Nanobody variants against a CsbD-like protein

A tryptophan in a loop between helices marks this site on the target, a CsbD-like domain-containing protein from Gammaproteobacteria. The site also includes valines, other aromatic rings and several charged side chains.

Target sequence: MSRILADIIKGKWRELVGTARVVWDELTVAELIGSEGDTQKLANLIEERYQMSHEEAEKQVISFFERSRTL

Starting nanobody: EVQLVESGGGLVQPGGSLRLSCAASGFISPIFAMSWVRQAPGKGLEWVATISGKRGETYYVDSVKGRFTISRDNAKKSLYLQMNSLRAEDTAVYYCARPLFPGPFPERALDFAHRGQGTLVTVSS

Here is the predicted structure of the unmutated complex.
């Protein structure tokens, strides 16, 4: 993931929490806010909650961030 | 790696019923939403139904509401689609799919992490 995308997501993360709740409906608002839009923190939450590999969780996070850049 | 295998397709008359099954191998979290999608001849993929993992909530495209029922058995790693009152327009290859994101919304753009080979349903006189 590029540094430019990471900066964009970090700057708008509070706006994205609602959308993130929809796609990862087992994560709480508090957990999402606490991740601060950090790829690894969010991937760790997804990995634990949905019992998937870290690699798959990270792919989901990056895909979500890329889709959110254009919104 | 996750593999999905659909079965139960066939030829039926209008008004008939079929039950589709999808067997999963490999790791799929039981709280992941799962979907059925279909592709009619010469057309793109259409989302049909989704069942959420933990809460078991079900969602359907309007054209199948009241006729199709999605269900799952997490112990057997299986997904089902009961299709009643079948119509000619239901003719398609049906796929079970794990969505890219585990939440059930929205499925119409059809981004899937995994999809099976499909099972053909033909509704014809």

Numbering is sequential along each chain and follows no antibody scheme. All structures and outcomes here were predicted by a model, and none was measured at the bench.

That tryptophan, target W24, lay against F101 and P102 in the nanobody's third binding loop, CDR3. From the same loop, R98 and D111 formed salt bridges with target E56 and R67, respectively. CDR1 covered the stretch around target Y50, and CDR2 reached target E26. Every mutation below was made in the nanobody, and each design was compared with its parent, the best design up to that point.

1. D111E, in CDR3, lowered predicted affinity. The aspartate had paired with target R67, whereas the glutamate variant could not be placed with confidence. Since the charge was unchanged, the extra length may have suited the salt bridge poorly.

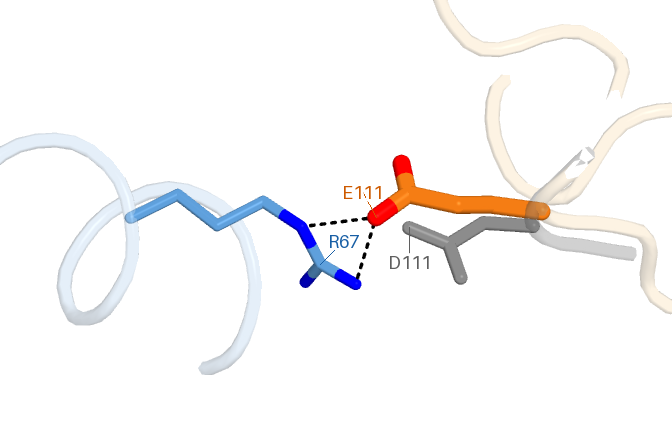
D111E beside target R67, with the old side chain in gray, the new one in orange and the target residue in blue. In every panel, a dashed line is a polar contact in that particular model; some don't hold up in repeat predictions, and the text doesn't count them.

2. F32P in CDR1, together with R108F in CDR3, came out behind in the prediction. F32 had rested on target Y50 and M52, while R108 had no stable partner. No reliable complex emerged. Proline removes an aromatic ring and restricts the backbone, a plausible cost, but the two mutations were not separated.

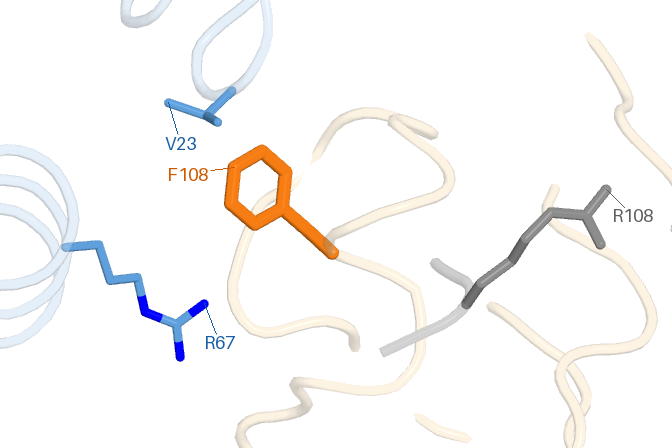
R108F near target V23 and R67, with the variant laid onto the earlier design's pose.

3. F27M, in CDR1, was predicted to weaken binding. The phenylalanine had lain against target Q51, and with methionine the nanobody's placement became uncertain. A flexible chain may be a poor substitute for a flat ring here, even though both are hydrophobic.

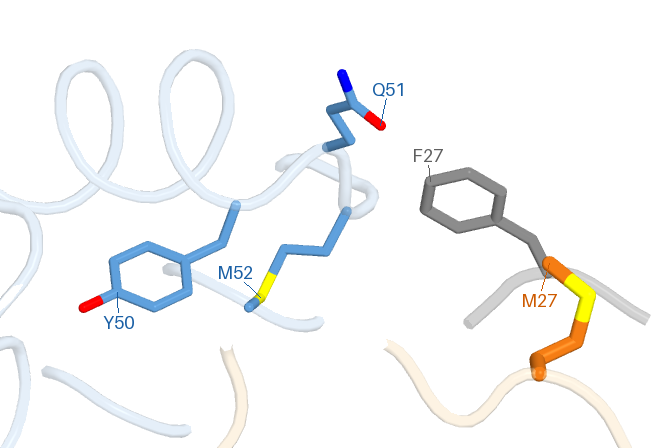
F27M with target Y50, Q51 and M52.

4. With R108Y, computed binding went up. Where arginine had made no lasting contact, tyrosine settled against target V23 and R67. Nanobody F105 also gained contacts with target T19 and V23, although nanobody S29 lost its hydrogen bond to the backbone of target Y50. An uncharged ring probably suits a valine and an arginine better than another positive charge does. This design became the parent.

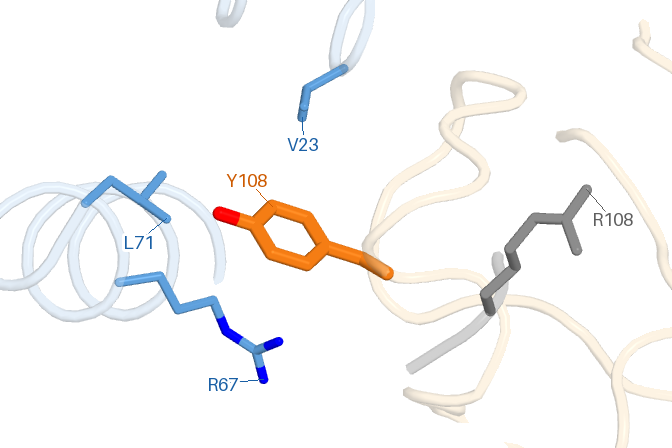
R108Y near target V23, R67 and L71, with the old binder laid onto the new pose.

5. D111N was inferior by the score. Aspartate had both leaned on target R67 and formed a salt bridge with it, while asparagine only grazed it. The two side chains are similar in size, so this result and D111E together suggest that charge and length both mattered.

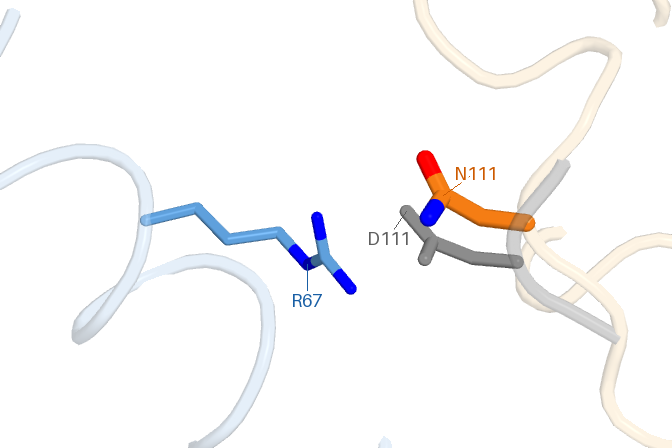
D111N next to target R67.

6. Predicted affinity was lower with F101L. This CDR3 ring had nestled among target V23, W24, Q60, S63, F64 and R67, and the leucine variant had no dependable pose. Leucine keeps the hydrophobic character but probably could not fill the same space.

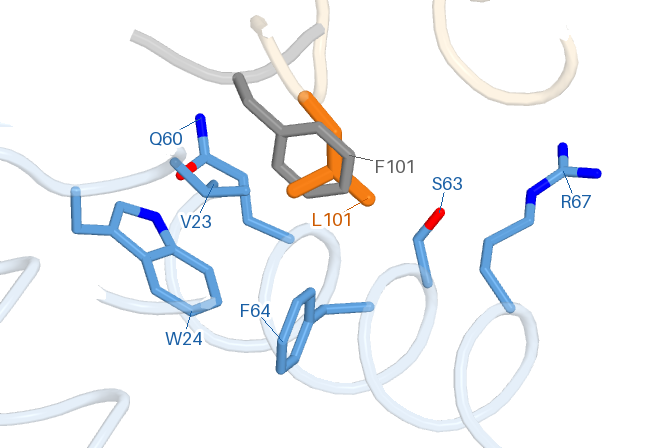
F101L among target V23, W24, Q60, S63, F64 and R67.

7. F101E combined with P102Y came out far behind in the prediction. In the parent, F101 occupied its largely hydrophobic pocket and P102 touched target W24 and Y50. The model could not settle on an arrangement for the variant. Burying a carboxylate would be costly, and tyrosine may have reshaped the loop, so either mutation could have contributed.

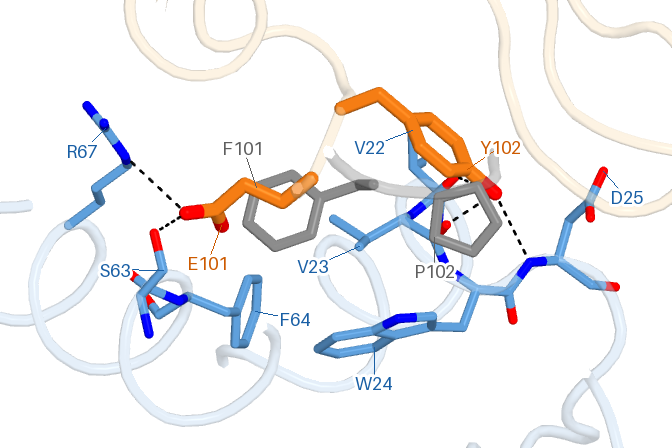
F101E and P102Y with target residues including V23, W24, F64 and R67.

8. R55K, in CDR2, left computed binding about the same. Arginine had sat near the like charge of target R21, and lysine found no consistent partner. Exchanging one positive side chain for another apparently mattered little, and the parent was kept.

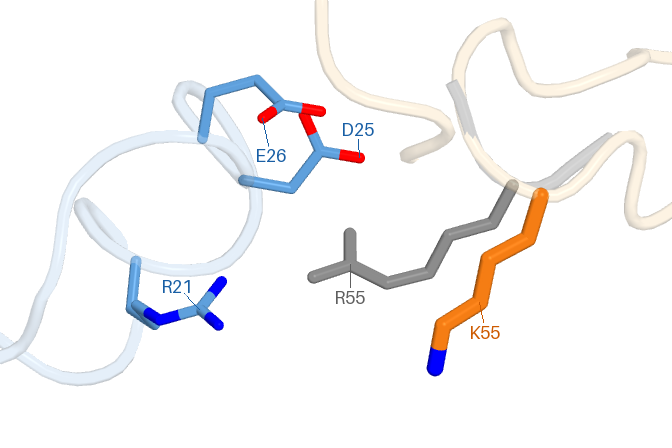
R55K near target R21, D25 and E26.

9. P104A, in CDR3, finished roughly level in the prediction. Proline had rested against target D25, while alanine only brushed target V22 and D25. Neither that contact nor proline's rigidity seemed essential. The mutation was not carried forward.

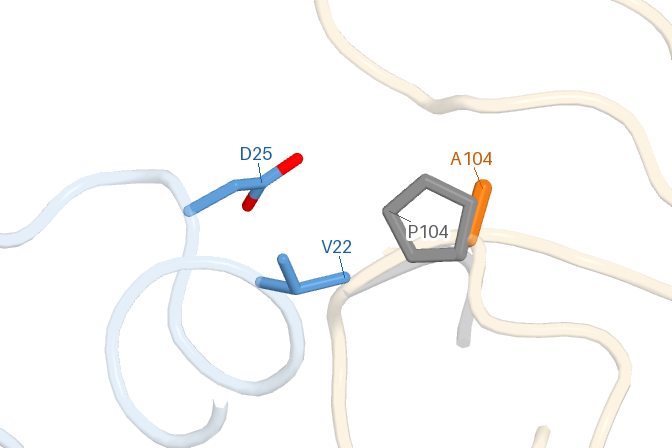
P104A beside target V22 and D25.

10. Computed binding went down sharply with F32L and R98N. The pair replaced the ring lying on target Y50 and M52 and the charge paired with target E56, leaving no trustworthy model of the complex. Leucine offers less surface and asparagine cannot form a salt bridge, but their shares of the loss are unknown.

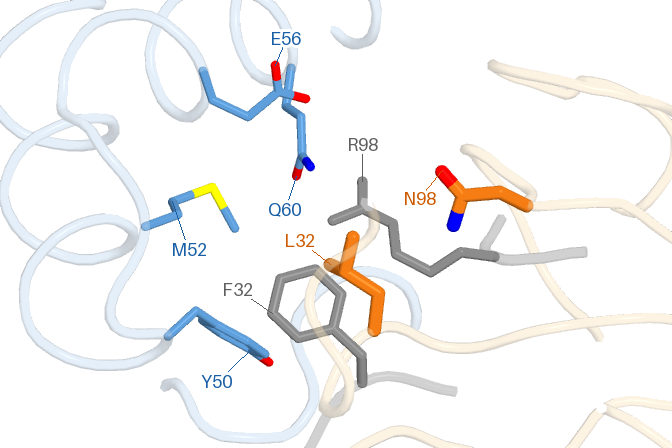
F32L and R98N with target Y50, M52, E56 and Q60.

11. F101Y plus Y108V was inferior by the score. Both original rings had contacted target V23 and R67, with F101 also reaching target W24 and the rest of its pocket. The variant's pose was uncertain. An added hydroxyl may have fitted poorly at 101, or valine may have been too short at 108.

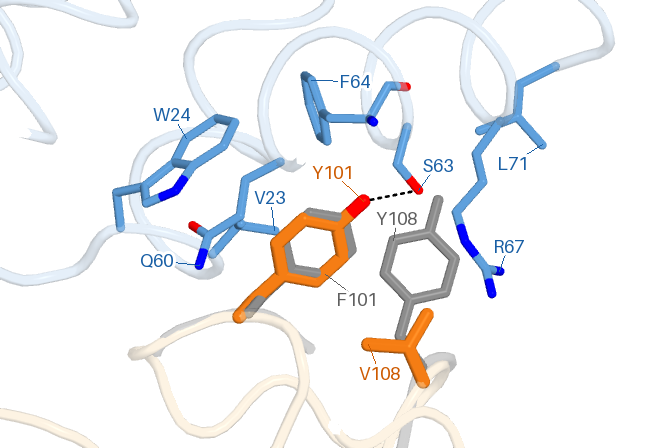
F101Y and Y108V with target residues including V23, W24, F64 and R67.

12. Predicted affinity was much higher with P104F. Proline had lain against target D25, yet phenylalanine made only glancing contact with target V22, so the contacts do not explain the gain. Removing proline was unlikely to be the whole reason, because alanine had changed little. The design became the new parent.

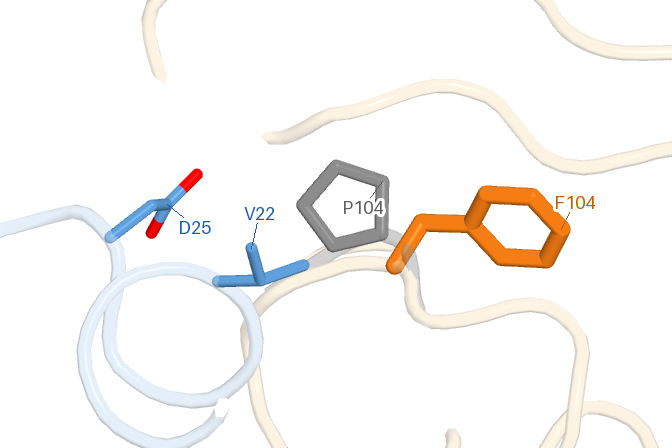
P104F beside target V22 and D25.

13. F105S, in CDR3, made little difference to predicted affinity. Phenylalanine had covered target T19, V22 and V23, whereas serine scarcely reached V22. Those hydrophobic contacts apparently contributed less than their extent suggested. The parent stayed as it was.

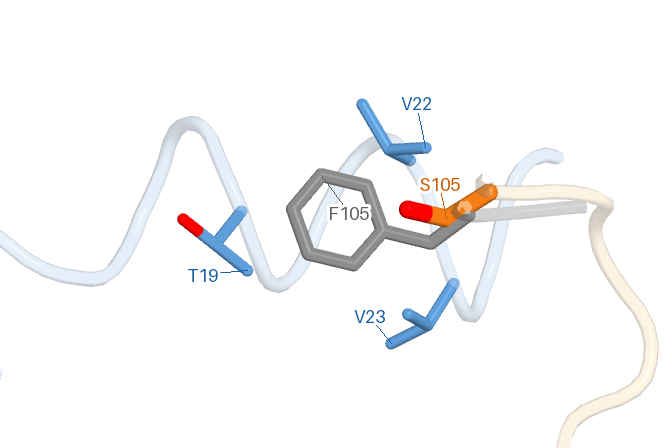
F105S with target T19, V22 and V23.

14. P102M with F105H was predicted to strengthen binding. M102 kept proline's contacts with target W24 and Y50, extended to target M52 and Q60, and formed a backbone-to-backbone hydrogen bond with target V23. H105 retained only the contact with target V22. Elsewhere, nanobody L100 came to rest on target S63, and nanobody F32 lost touch with target M52. Methionine offers reach and a backbone NH that proline lacks, which could explain the gain, but neither mutation was tested alone. Both were carried forward.

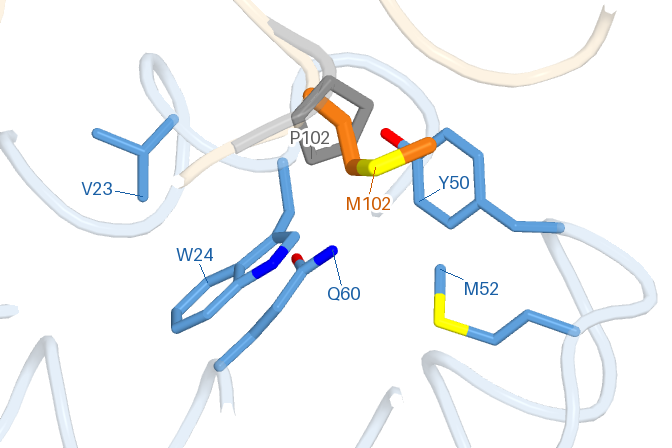
P102M among target V23, W24, Y50, M52 and Q60.

15. R55Y in CDR2 and G103R in CDR3 together gave far lower predicted affinity. In this parent, R55 formed a salt bridge with target E26, and the backbone of G103 hydrogen-bonded to that of target V23. The variant could not be positioned reliably. Arginine may have crowded the close backbone approach that glycine allowed, although the lost charge at 55 could also have counted.

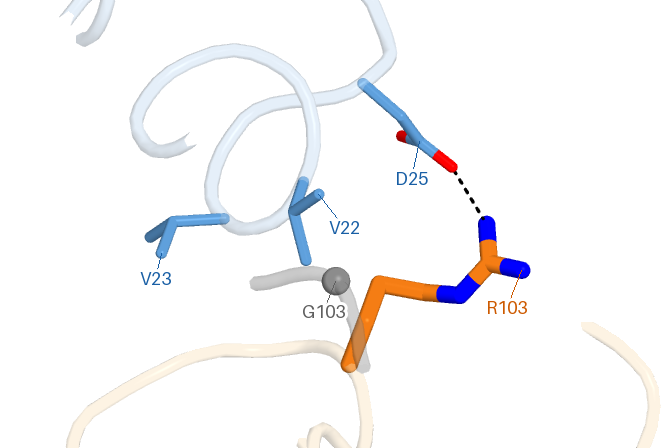
G103R near target V22, V23 and D25.

16. L100H, in CDR3, was far inferior by the score. Like leucine, histidine rested on target S63, and it added a hydrogen bond to that serine and a backbone hydrogen bond to target Q60. Nanobody F32 also gained contact with target Y50. These additions do not account for the loss, though stripping water from a polar ring may have cost more than the new bonds returned.

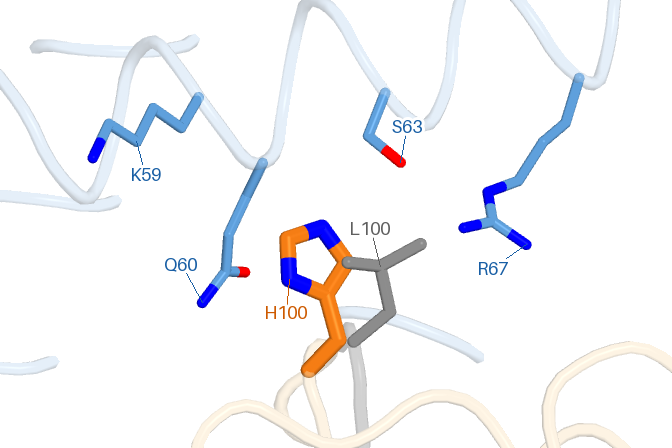
L100H with target K59, Q60, S63 and R67.

17. R55K, made this time in the updated parent, came out about even in the prediction. The salt bridge with target E26 gave way to faint contact with target D25 and E26, and nanobody L100 lost its contact with target S63. That salt bridge therefore seemed to add little, and the parent was retained.

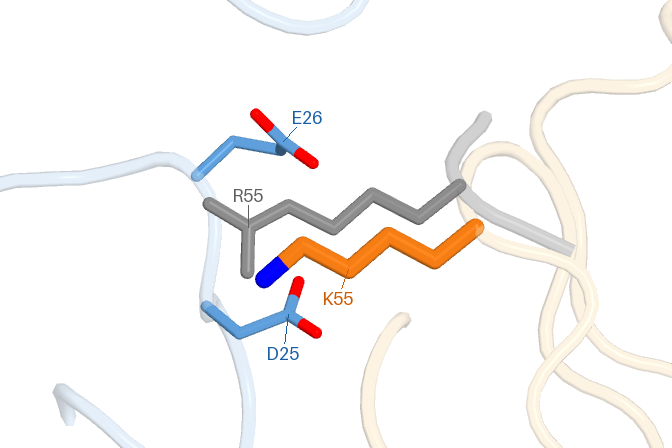
R55K beside target D25 and E26.

The best design overall was design 14, which carried P102M, P104F, F105H and R108Y. Its predicted affinity was far higher than that of the starting nanobody, and its interface was modelled with confidence.

Final nanobody: EVQLVESGGGLVQPGGSLRLSCAASGFISPIFAMSWVRQAPGKGLEWVATISGKRGETYYVDSVKGRFTISRDNAKKSLYLQMNSLRAEDTAVYYCARPLFMGFHPEYALDFAHRGQGTLVTVSS

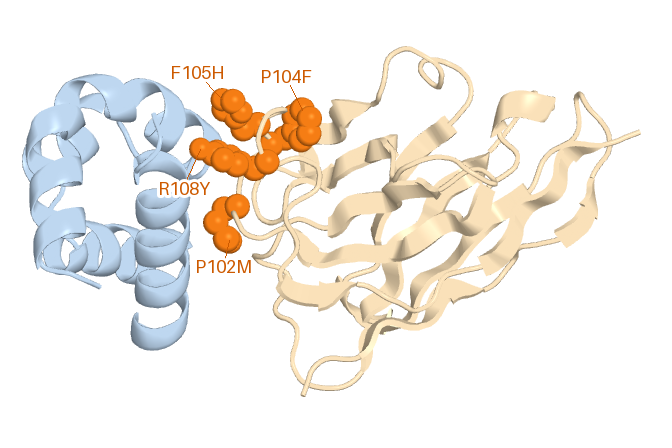
The whole final complex, with the target in pale blue, the nanobody in pale orange and the side chains that differ from the start as orange spheres.

Against this target, the predictions favored an interface carried mainly by CDR3. At its center they preferred phenylalanine at 101, in the pocket around target W24 and F64, with tyrosine at 108 covering target V23 and R67. Methionine at 102, favored together with histidine at 105, reached toward target Y50 and M52, and both it and glycine at 103 hydrogen-bonded to the backbone of target V23. Phenylalanine was strongly preferred at 104, as was leucine over histidine at 100, for reasons the contacts left unclear.

Around that center, the predictions favored a short, negative aspartate at 111 facing target R67 and an aromatic ring at 27. They also supported keeping phenylalanine at 32 and arginine at 98, opposite target E56, although that evidence came from paired mutations. Position 105 tolerated serine, and position 55 tolerated lysine. By the same predictions, the changes to avoid were shrinking the side chain at 101, putting a polar ring at 100, lengthening or neutralizing the acid at 111 and, less certainly, adding polarity at 101 or bulk at 103.